Side-chain swaps in a nanobody designed against a CS domain-containing protein

Target, a CS domain-containing protein: MAGNGGETEVYTWTQTLQQVTVVLKQAVAHKRDLKVTIRVNRLQVECGGRVLIDGELHRPIKPGDSLWYLEGSRLVIELEKANNMEWWSRVIVGDPEIDPTKCEPETSHLSDLDGETRQLVEKMMLQQRARLQAERSSSQQGGSCLKR

Starting nanobody, numbered sequentially along the chain: QVQLVETGGGLVQAGGSLRLSCAASGRTFSINVMAWFRQAPGTEREFVALITYGGLTNYADSVKGRFVISRDNDKNMAYLQMNSLKSEDTAIYYCGASTRGYFYLGKTLKDADYWGQGTQVTVSS

Here is the predicted structure of the unmutated complex.
């Protein structure tokens, strides 16, 4: 899974335009200890009766197209974005942010699109970048974007 | 920009109960976690319990089954019901709050964004 993501002390994450992938840092001994709840605007993860993640998602997702699984002892959560033309700066509201204007699509992802669709996607990514940069210039800039 | 005020501390006999309250106020209310810590003389501040905006909870092993944390999101209040109190529970109890959505074994609570001034709980034998 390519980058375009970040990390916290509890999880790392990556993204494509279509999907956010969240991976817990701590190992999970037994799948039965997990309770993972994926809702349109919220992600909750409990292990052994202890909450590890609970928060409002940065943007809406499609719960029916989202899933989770163990890869060895690692919990992997794949969130299908409702808006697949936008880069996320964070997974959860309140968590550390990256600078989404530095996100780049994977080369193989763009090459799988026909020419007109590819141009539209590239245009929309440029439009998001310009909008976010204008918002930063007109409002107080935060240090969190610069840290990524 | 967020203030936290604890109330409800006091003197109680071992085996008794006490309920602490924490009120949050201020301009910005992106508080996801409200939590309780405690500190006895000569020790480091230790995690007691947390509760998320979504109602999920963590407890320190030393208080599981005896303490219950709850919150009222509309009033920005958190509560700690302390039952079966022991002399070891004697401490200053602090309310903390954080905007983060991730937690492991009290880590978010060590990095709480806001702290109250504390309320004394004394458990007599």
């Amino acid at each position: 899974m390519a980058g375009n993501g970040g990390e916290t002390e509890v999880y790392t994450w990556t993204q494509t335009l279509q999907q956010v992938t969240v991976v817990l840092k701590q190992a999970v001994a037994h799948k039965r200890d997990l309770k993972v709840t994926i809702r349109v605007n919220r992600l909750q993860v409990e292990c052994g009766g202890r909450v590890l993640i609970d928060g409002e998602l940065h943007r809406p997702i499609k719960p029916g197209d989202s899933l989770w699984y163990l890869e060895g002892s690692r919990l992997v959560i794949e969130l299908e974005k409702a808006n697949n033309m936008e880069w996320w700066s964070r997974v959860i509201v309140g968590d550390p942010e990256i600078d989404p204007t530095k996100c780049e699509p994977e080369t193989s992802h763009l090459s799988d699109l026909d020419g007109e669709t590819r141009q539209l996607v590239e245009k929309m990514m440029l439009q998001q970048r310009a909008r976010l940069q204008a918002e930063r210039s007109s409002s107080q800039q935060g240090g969190s974007c610069l840290k990524r | 920009q967020v203030q936290l005020v604890e109330t409800g501390g006091g003197l109680v006999q071992a085996g008794g109960s006490l309920r602490l309250s924490c009120a949050a106020s201020g301009r910005t209310f992106s508080i996801n976690v409200m939590a309780w810590f405690r500190q006895a003389p000569g020790t480091e501040r230790e995690f007691v319990a947390l509760i998320t905006y979504g109602g999920l909870t963590n407890y320190a092993d030393s208080v599981k089954g005896r303490f219950v944390i709850s919150r009222d999101n509309d009033k920005n209040m958190a509560y700690l019901q302390m039952n079966s109190l022991k002399s070891e529970d004697t401490a200053i109890y602090y309310c903390g709050a954080s905007t983060r959505g991730y937690f492991y074994l009290g880590k978010t609570l060590k990095d709480a964004d806001y702290w109250g001034q504390g309320t004394q709980v004394t458990v007599s034998s």

All structures and effects on binding described here were computed, and none was measured.

1. The binder bearing methionine in place of Leu50, serine in place of Thr99 and alanine in place of Gly106 was predicted to engage the target more tightly than the starting design did. In CDR2, Met50 grazed target Val51 as the leucine had. In CDR3, Ser99 kept a marginal contact with target Val93 and Gly94, and position 106 still had no steady partner. Binder Thr52 stopped packing against Val51. These contacts did not explain the gain, and no single swap could be credited. The variant became the template, the design on which further swaps were made.

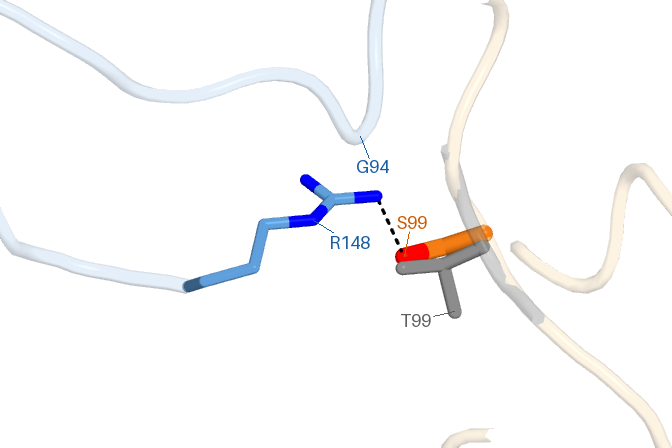
Serine in place of Thr99 near target Gly94 and Arg148, with the old side chain gray, the new one orange and target residues blue. Throughout, dashed lines are the polar contacts of just the one model drawn; the description keeps to bonds found in a majority of the models.

2. The variant with serine in place of Thr52, alanine in place of Ser99 and isoleucine in place of Tyr102, set against the template, was a far weaker predicted binder. It had no reliable docked position. In the template, Thr52 of CDR2 hydrogen-bonded to and packed against target Asp54, while Tyr102 of CDR3 lay against target Thr8, Glu9, Val10, Tyr11 and Asp95. Losing the threonine methyl or the broad aromatic ring may have mattered more than altering the peripheral Ser99.

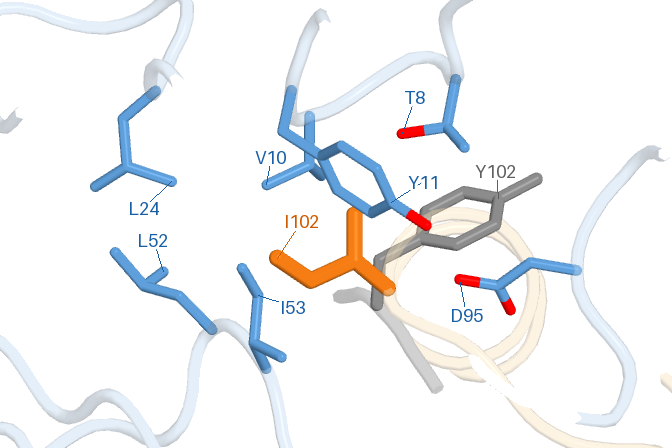
Isoleucine in place of Tyr102, overlaid on the template's pose near target Thr8, Val10, Tyr11 and Asp95.

3. With tyrosine in place of Thr52, predicted engagement of the target waned sharply. The binder's placement became uncertain, and the template was kept. Threonine had held a short hydroxyl-bearing side chain against target Asp54. Tyrosine carries its hydroxyl much farther out, so it probably could neither reproduce that hydrogen bond nor fit the same space.

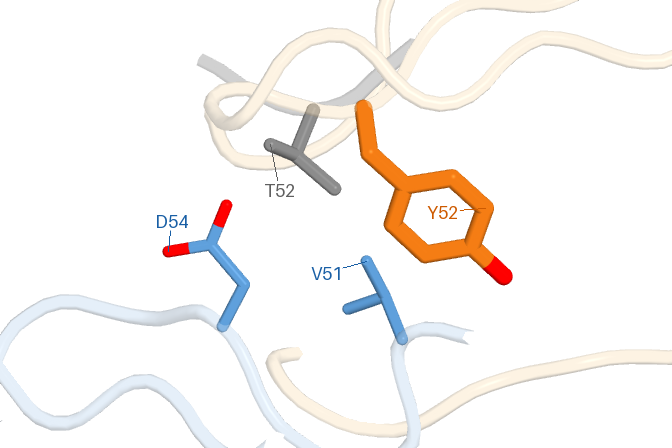
Tyrosine in place of Thr52, with target Val51 and Asp54.

4. When introduced together, threonine in place of Ser99, glycine in place of Phe103 and arginine in place of Lys107 severely impaired predicted binding. No dependable complex emerged. Phe103 in CDR3 had packed against target Val51, Leu52 and Ile53, and its backbone had hydrogen-bonded to that of Leu52. Glycine removes the nonpolar side chain and loosens the backbone, making it the likeliest cause. Thr99 merely restored the starting residue, and Lys107 had no steady target contact in this template.

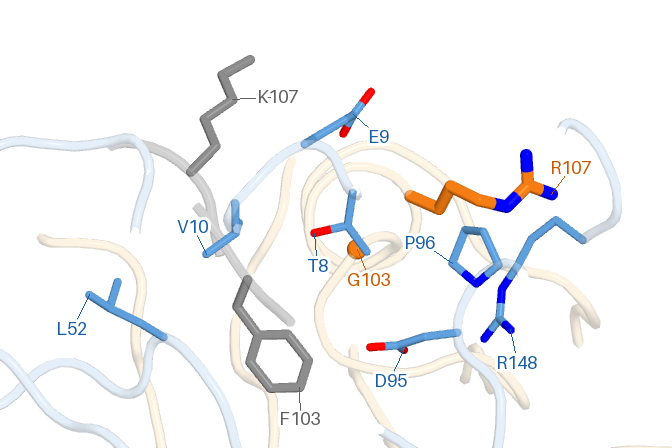
Glycine in place of Phe103 and arginine in place of Lys107, overlaid on the template's pose near target Glu9, Val10 and Leu52.

5. The binder bearing tyrosine in place of Gly55, phenylalanine in place of Tyr102 and tyrosine in place of Phe103 was predicted to engage the target far less tightly than the template did. Its position could not be resolved. Binder Gly55 had only brushed target Asp54, but a large ring there could have distorted CDR2. The other swaps removed a hydroxyl beside target Thr8 to Tyr11 and added one beside the nonpolar Val51 to Ile53 stretch. Their effects could not be separated.

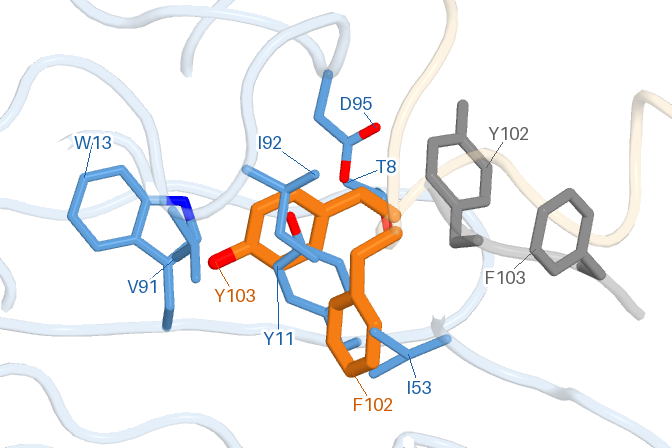
Phenylalanine in place of Tyr102 and tyrosine in place of Phe103, overlaid on the template's pose near target Tyr11, Ile53 and Asp95.

6. The variant with serine in place of Arg100, glutamate in place of Gly101 and methionine in place of Phe103 was a much weaker predicted binder than the template. It lacked a credible pose. Arg100 had lightly touched target Gly94 and Asp95, and the Gly101 backbone had hydrogen-bonded to Asp95 and to the backbone of target Asp54. Glutamate between these aspartates plausibly added crowding and charge repulsion, although replacing the arginine or the Phe103 ring may also have contributed.

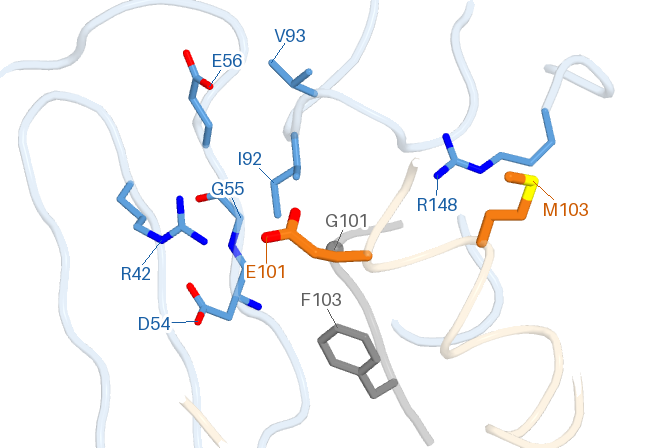
Glutamate in place of Gly101 and methionine in place of Phe103, overlaid on the template's pose near target Arg42, Asp54 and Ile92.

7. With arginine in place of Gly101, predicted engagement of the target fell steeply. No trustworthy interface remained, even though a positive charge might have complemented target Asp54 and Asp95. Since variants of either charge had fared poorly, the requirement was probably geometric: glycine let the CDR3 backbone approach closely enough to hydrogen-bond to both residues.

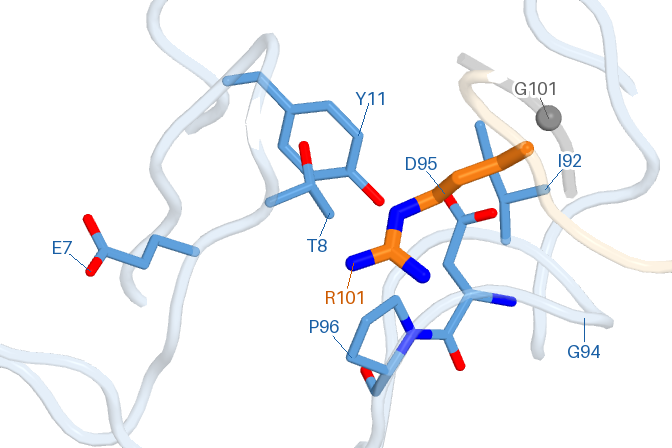
Arginine in place of Gly101, overlaid on the template's pose near target Ile92, Gly94 and Asp95.

8. When introduced into the template, asparagine in place of Ser99, phenylalanine in place of Tyr102 and serine in place of Phe103 greatly impaired modelled binding. The docking was unreliable. Position 99 had been marginal to the interface, and position 102 remained aromatic. The most drastic change was a small polar serine where a ring had covered target Val51, Leu52 and Ile53, though its effect was not isolated.

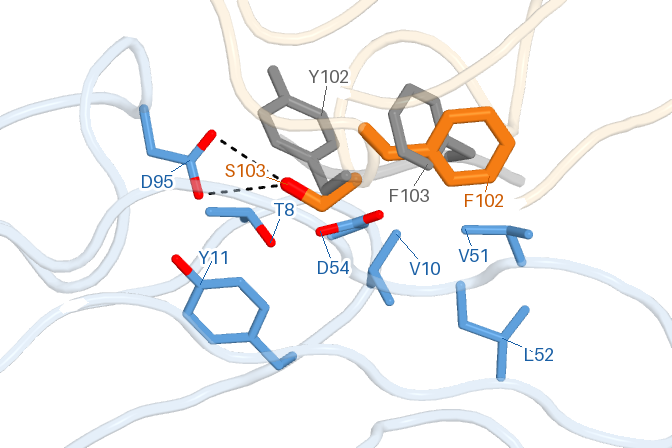
Phenylalanine in place of Tyr102 and serine in place of Phe103, with target Val10, Tyr11, Val51 and Leu52.

9. The binder bearing glycine in place of Asn32 was predicted to engage the target much less tightly than the template did. It found no well-defined position. From CDR1, Asn32 had hydrogen-bonded to target Arg42 and to the backbone of Asp54. An amide side chain can both donate and accept hydrogen bonds, so removing it probably cost the binder a polar anchor.

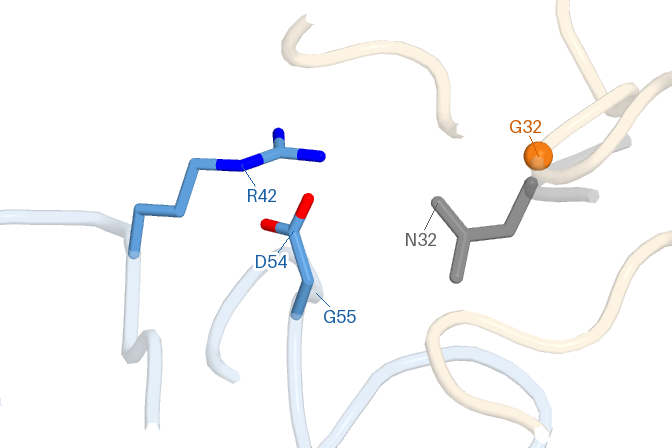
Glycine in place of Asn32, with target Arg42, Asp54 and Gly55.

10. The variant with leucine in place of Asn58, set against the template, was a far weaker predicted binder. Its pose was uncertain. Asn58 in CDR2 had packed against target Arg50 and Val51 and hydrogen-bonded to the Val51 backbone. Leucine is similar in size but has no polar side-chain atoms, which suggested that this strand needed a hydrogen-bonding partner as well as packing.

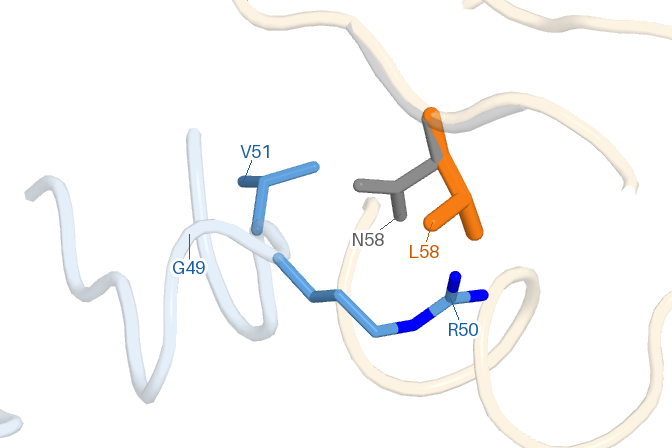
Leucine in place of Asn58, overlaid on the template's pose near target Gly49, Arg50 and Val51.

11. With threonine in place of Ser99, glutamine in place of Phe103 and isoleucine in place of Thr108, predicted engagement of the target waned markedly. No convincing complex formed, and the template stayed unchanged. Position 99 had only skimmed target Val93 and Gly94, and Thr108 in CDR3 had only skimmed target Arg50. The likelier cause was a flexible polar amide replacing the ring that had rested on target Val51 to Ile53.

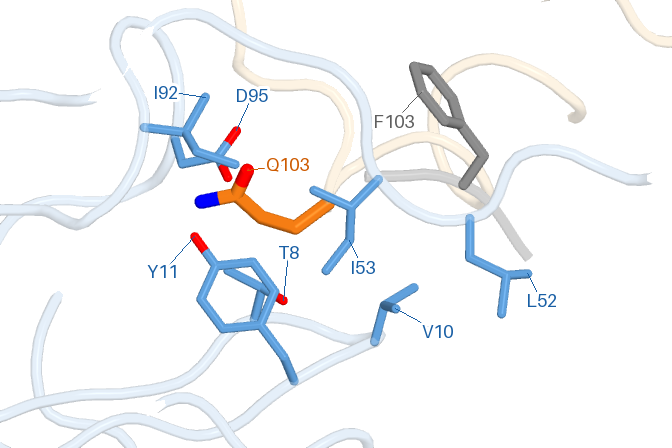
Glutamine in place of Phe103, overlaid on the template's pose near target Leu52, Ile53 and Ile92.

12. When introduced into the template, phenylalanine in place of Thr108 improved predicted binding. The faint contact with target Arg50 disappeared, and the new ring had no steady target partner. Elsewhere, binder Arg100 gained a hydrogen bond to the backbone of target Gly94, and Tyr102 gained one to target Glu9. Asn32 lost its bond to target Arg42, while Tyr102 and Phe103 stopped packing against target Tyr11 and Val51, respectively. The benefit therefore appeared indirect, perhaps through a resettling of CDR3. This variant became the template.

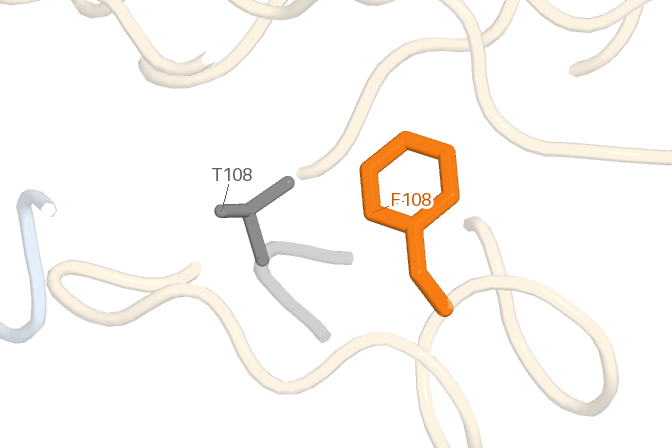
Phenylalanine in place of Thr108, with the earlier binder overlaid on the variant's pose and no target residue near enough to be drawn.

13. The binder bearing phenylalanine in place of Thr52, isoleucine in place of Asn58 and serine in place of Tyr102 was predicted to engage the target far less tightly than the new template did. It could not be placed reliably. The CDR2 swaps removed polar groups facing target Asp54 and the Val51 backbone, echoing variants 3 and 10. Serine also lacked the ring that had covered target Thr8 to Val10 and Asp95. Any of these losses might have sufficed.

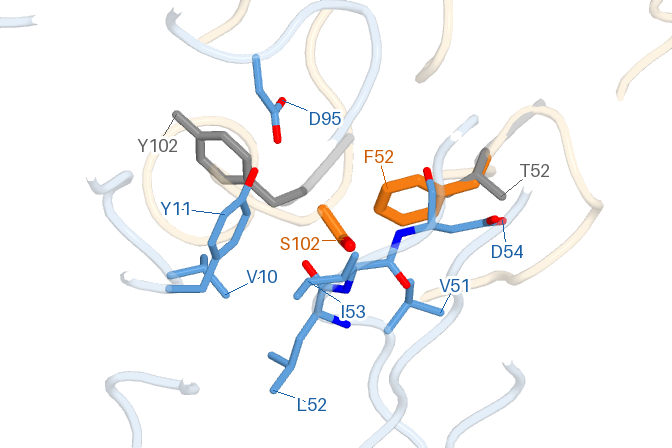
Serine in place of Tyr102 and phenylalanine in place of Thr52, overlaid on the template's pose near target Val10, Val51 and Asp54.

14. The variant with threonine in place of Asn32, arginine in place of Tyr53 and phenylalanine in place of Tyr102 was a much weaker predicted binder than the template. Its interface was poorly defined. Threonine may have been too short to keep the Asn32 bond to the backbone of target Asp54. Arginine put a positive charge where Tyr53 of CDR2 had grazed target Arg42, and phenylalanine may have forfeited the hydrogen bond to target Glu9. None of these explanations was tested alone.

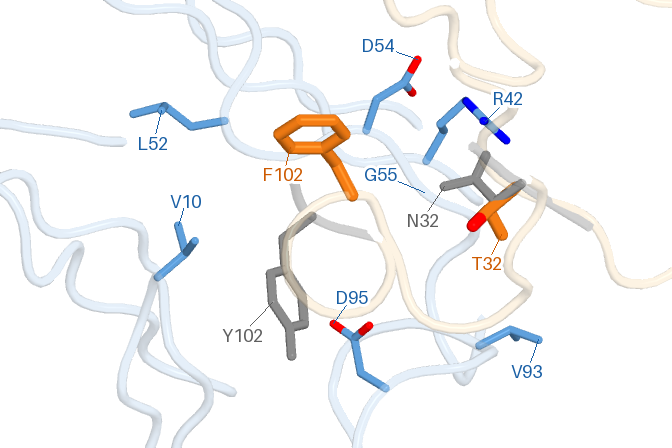
Phenylalanine in place of Tyr102 and threonine in place of Asn32, overlaid on the template's pose near target Val10, Arg42, Asp54 and Asp95.

15. With phenylalanine in place of Tyr102, arginine in place of Lys107 and isoleucine in place of Leu109, predicted engagement of the target dropped sharply. These conservative swaps left no dependable pose. In this template, Lys107 packed against target Glu9 and formed a salt bridge with it, Tyr102 hydrogen-bonded to the same glutamate, and Leu109 had no steady target contact. Removing the hydroxyl while reshaping the charged group may have disrupted the arrangement around Glu9.

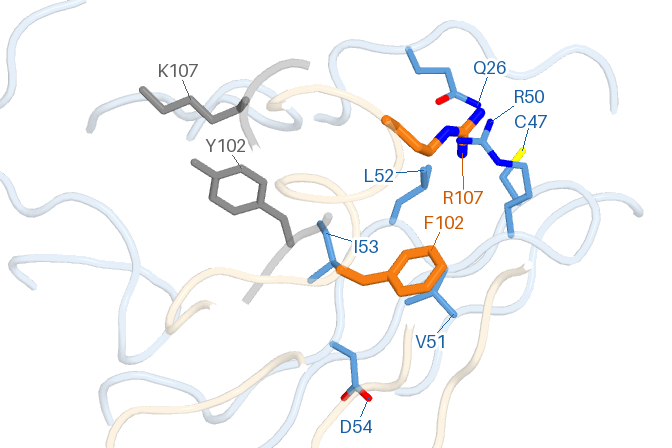
Phenylalanine in place of Tyr102 and arginine in place of Lys107, overlaid on the template's pose near target Arg50, Val51, Leu52 and Asp54.

16. When introduced into the template, glycine in place of Arg100 severely impaired predicted binding. The binder's position became doubtful. Arg100 had hydrogen-bonded to the backbone of target Gly94, next to the acidic Asp95. Glycine probably gave up that bond and, sitting beside binder Gly101, may also have made CDR3 too flexible.

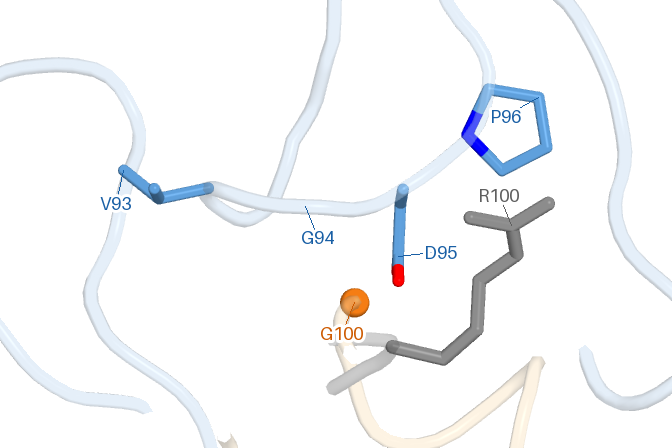
Glycine in place of Arg100, overlaid on the template's pose near target Val93, Gly94, Asp95 and Pro96.

17. The binder bearing methionine in place of Tyr53 was predicted to engage the target about as tightly as the template did. Both side chains made only glancing contact with target Arg42, so the ring and its hydroxyl apparently contributed little. The swap was not carried forward.

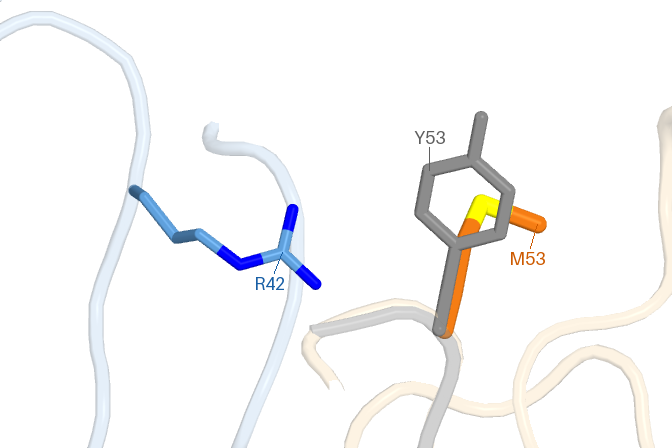
Methionine in place of Tyr53, with target Arg42.

The best design overall was variant 12, which carried Met50, Ser99, Ala106 and Phe108. It had a confidently modelled interface and was predicted to bind far better than the starting nanobody.

Final sequence: QVQLVETGGGLVQAGGSLRLSCAASGRTFSINVMAWFRQAPGTEREFVAMITYGGLTNYADSVKGRFVISRDNDKNMAYLQMNSLKSEDTAIYYCGASSRGYFYLAKFLKDADYWGQGTQVTVSS

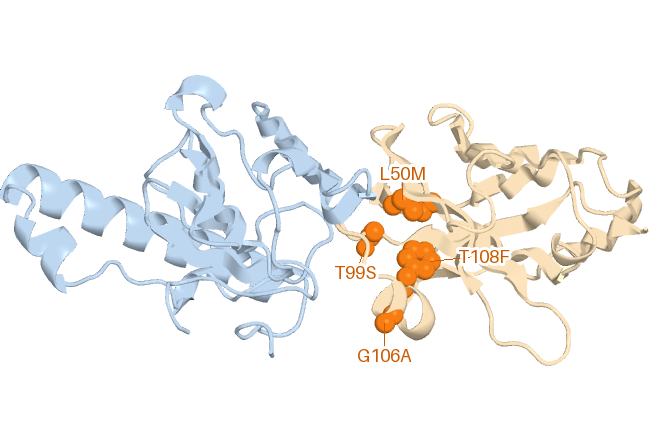
The final complex, with the target pale blue, the binder pale orange and side chains that differ from the start shown as orange spheres.

The predictions favored a binder that met the target's Arg50 to Asp54 strand with well-placed hydrogen bonds. On the binder, this meant asparagine at 32 and 58 for the strand's backbone, a compact threonine at 52 for Asp54, and glycine at 101 to bring the CDR3 backbone up to Asp54 and Asp95. Binder Leu56, which was never varied, added packing against target Gln44, Glu46, Val51 and Asp54. Phe103 paired with the backbone of target Leu52, and every variant replacing it fared poorly, though always with other swaps present.

The neighboring loops of the target were matched by aromatic and positively charged side chains. Binder Arg100 bonded to target Gly94, Tyr102 and Tyr104 packed against target Glu9 and Val10, and Lys107 paired with Glu9. Of these, only Arg100 was tested alone.

The predictions disfavored bulk at binder positions 52 and 101, a nonpolar side chain at 58, and glycine at 32 or 100. Position 53 tolerated methionine, and the predicted gains came from swaps at positions with little or no target contact. The favored course was therefore to preserve the hydrogen-bonding core and vary the residues around it.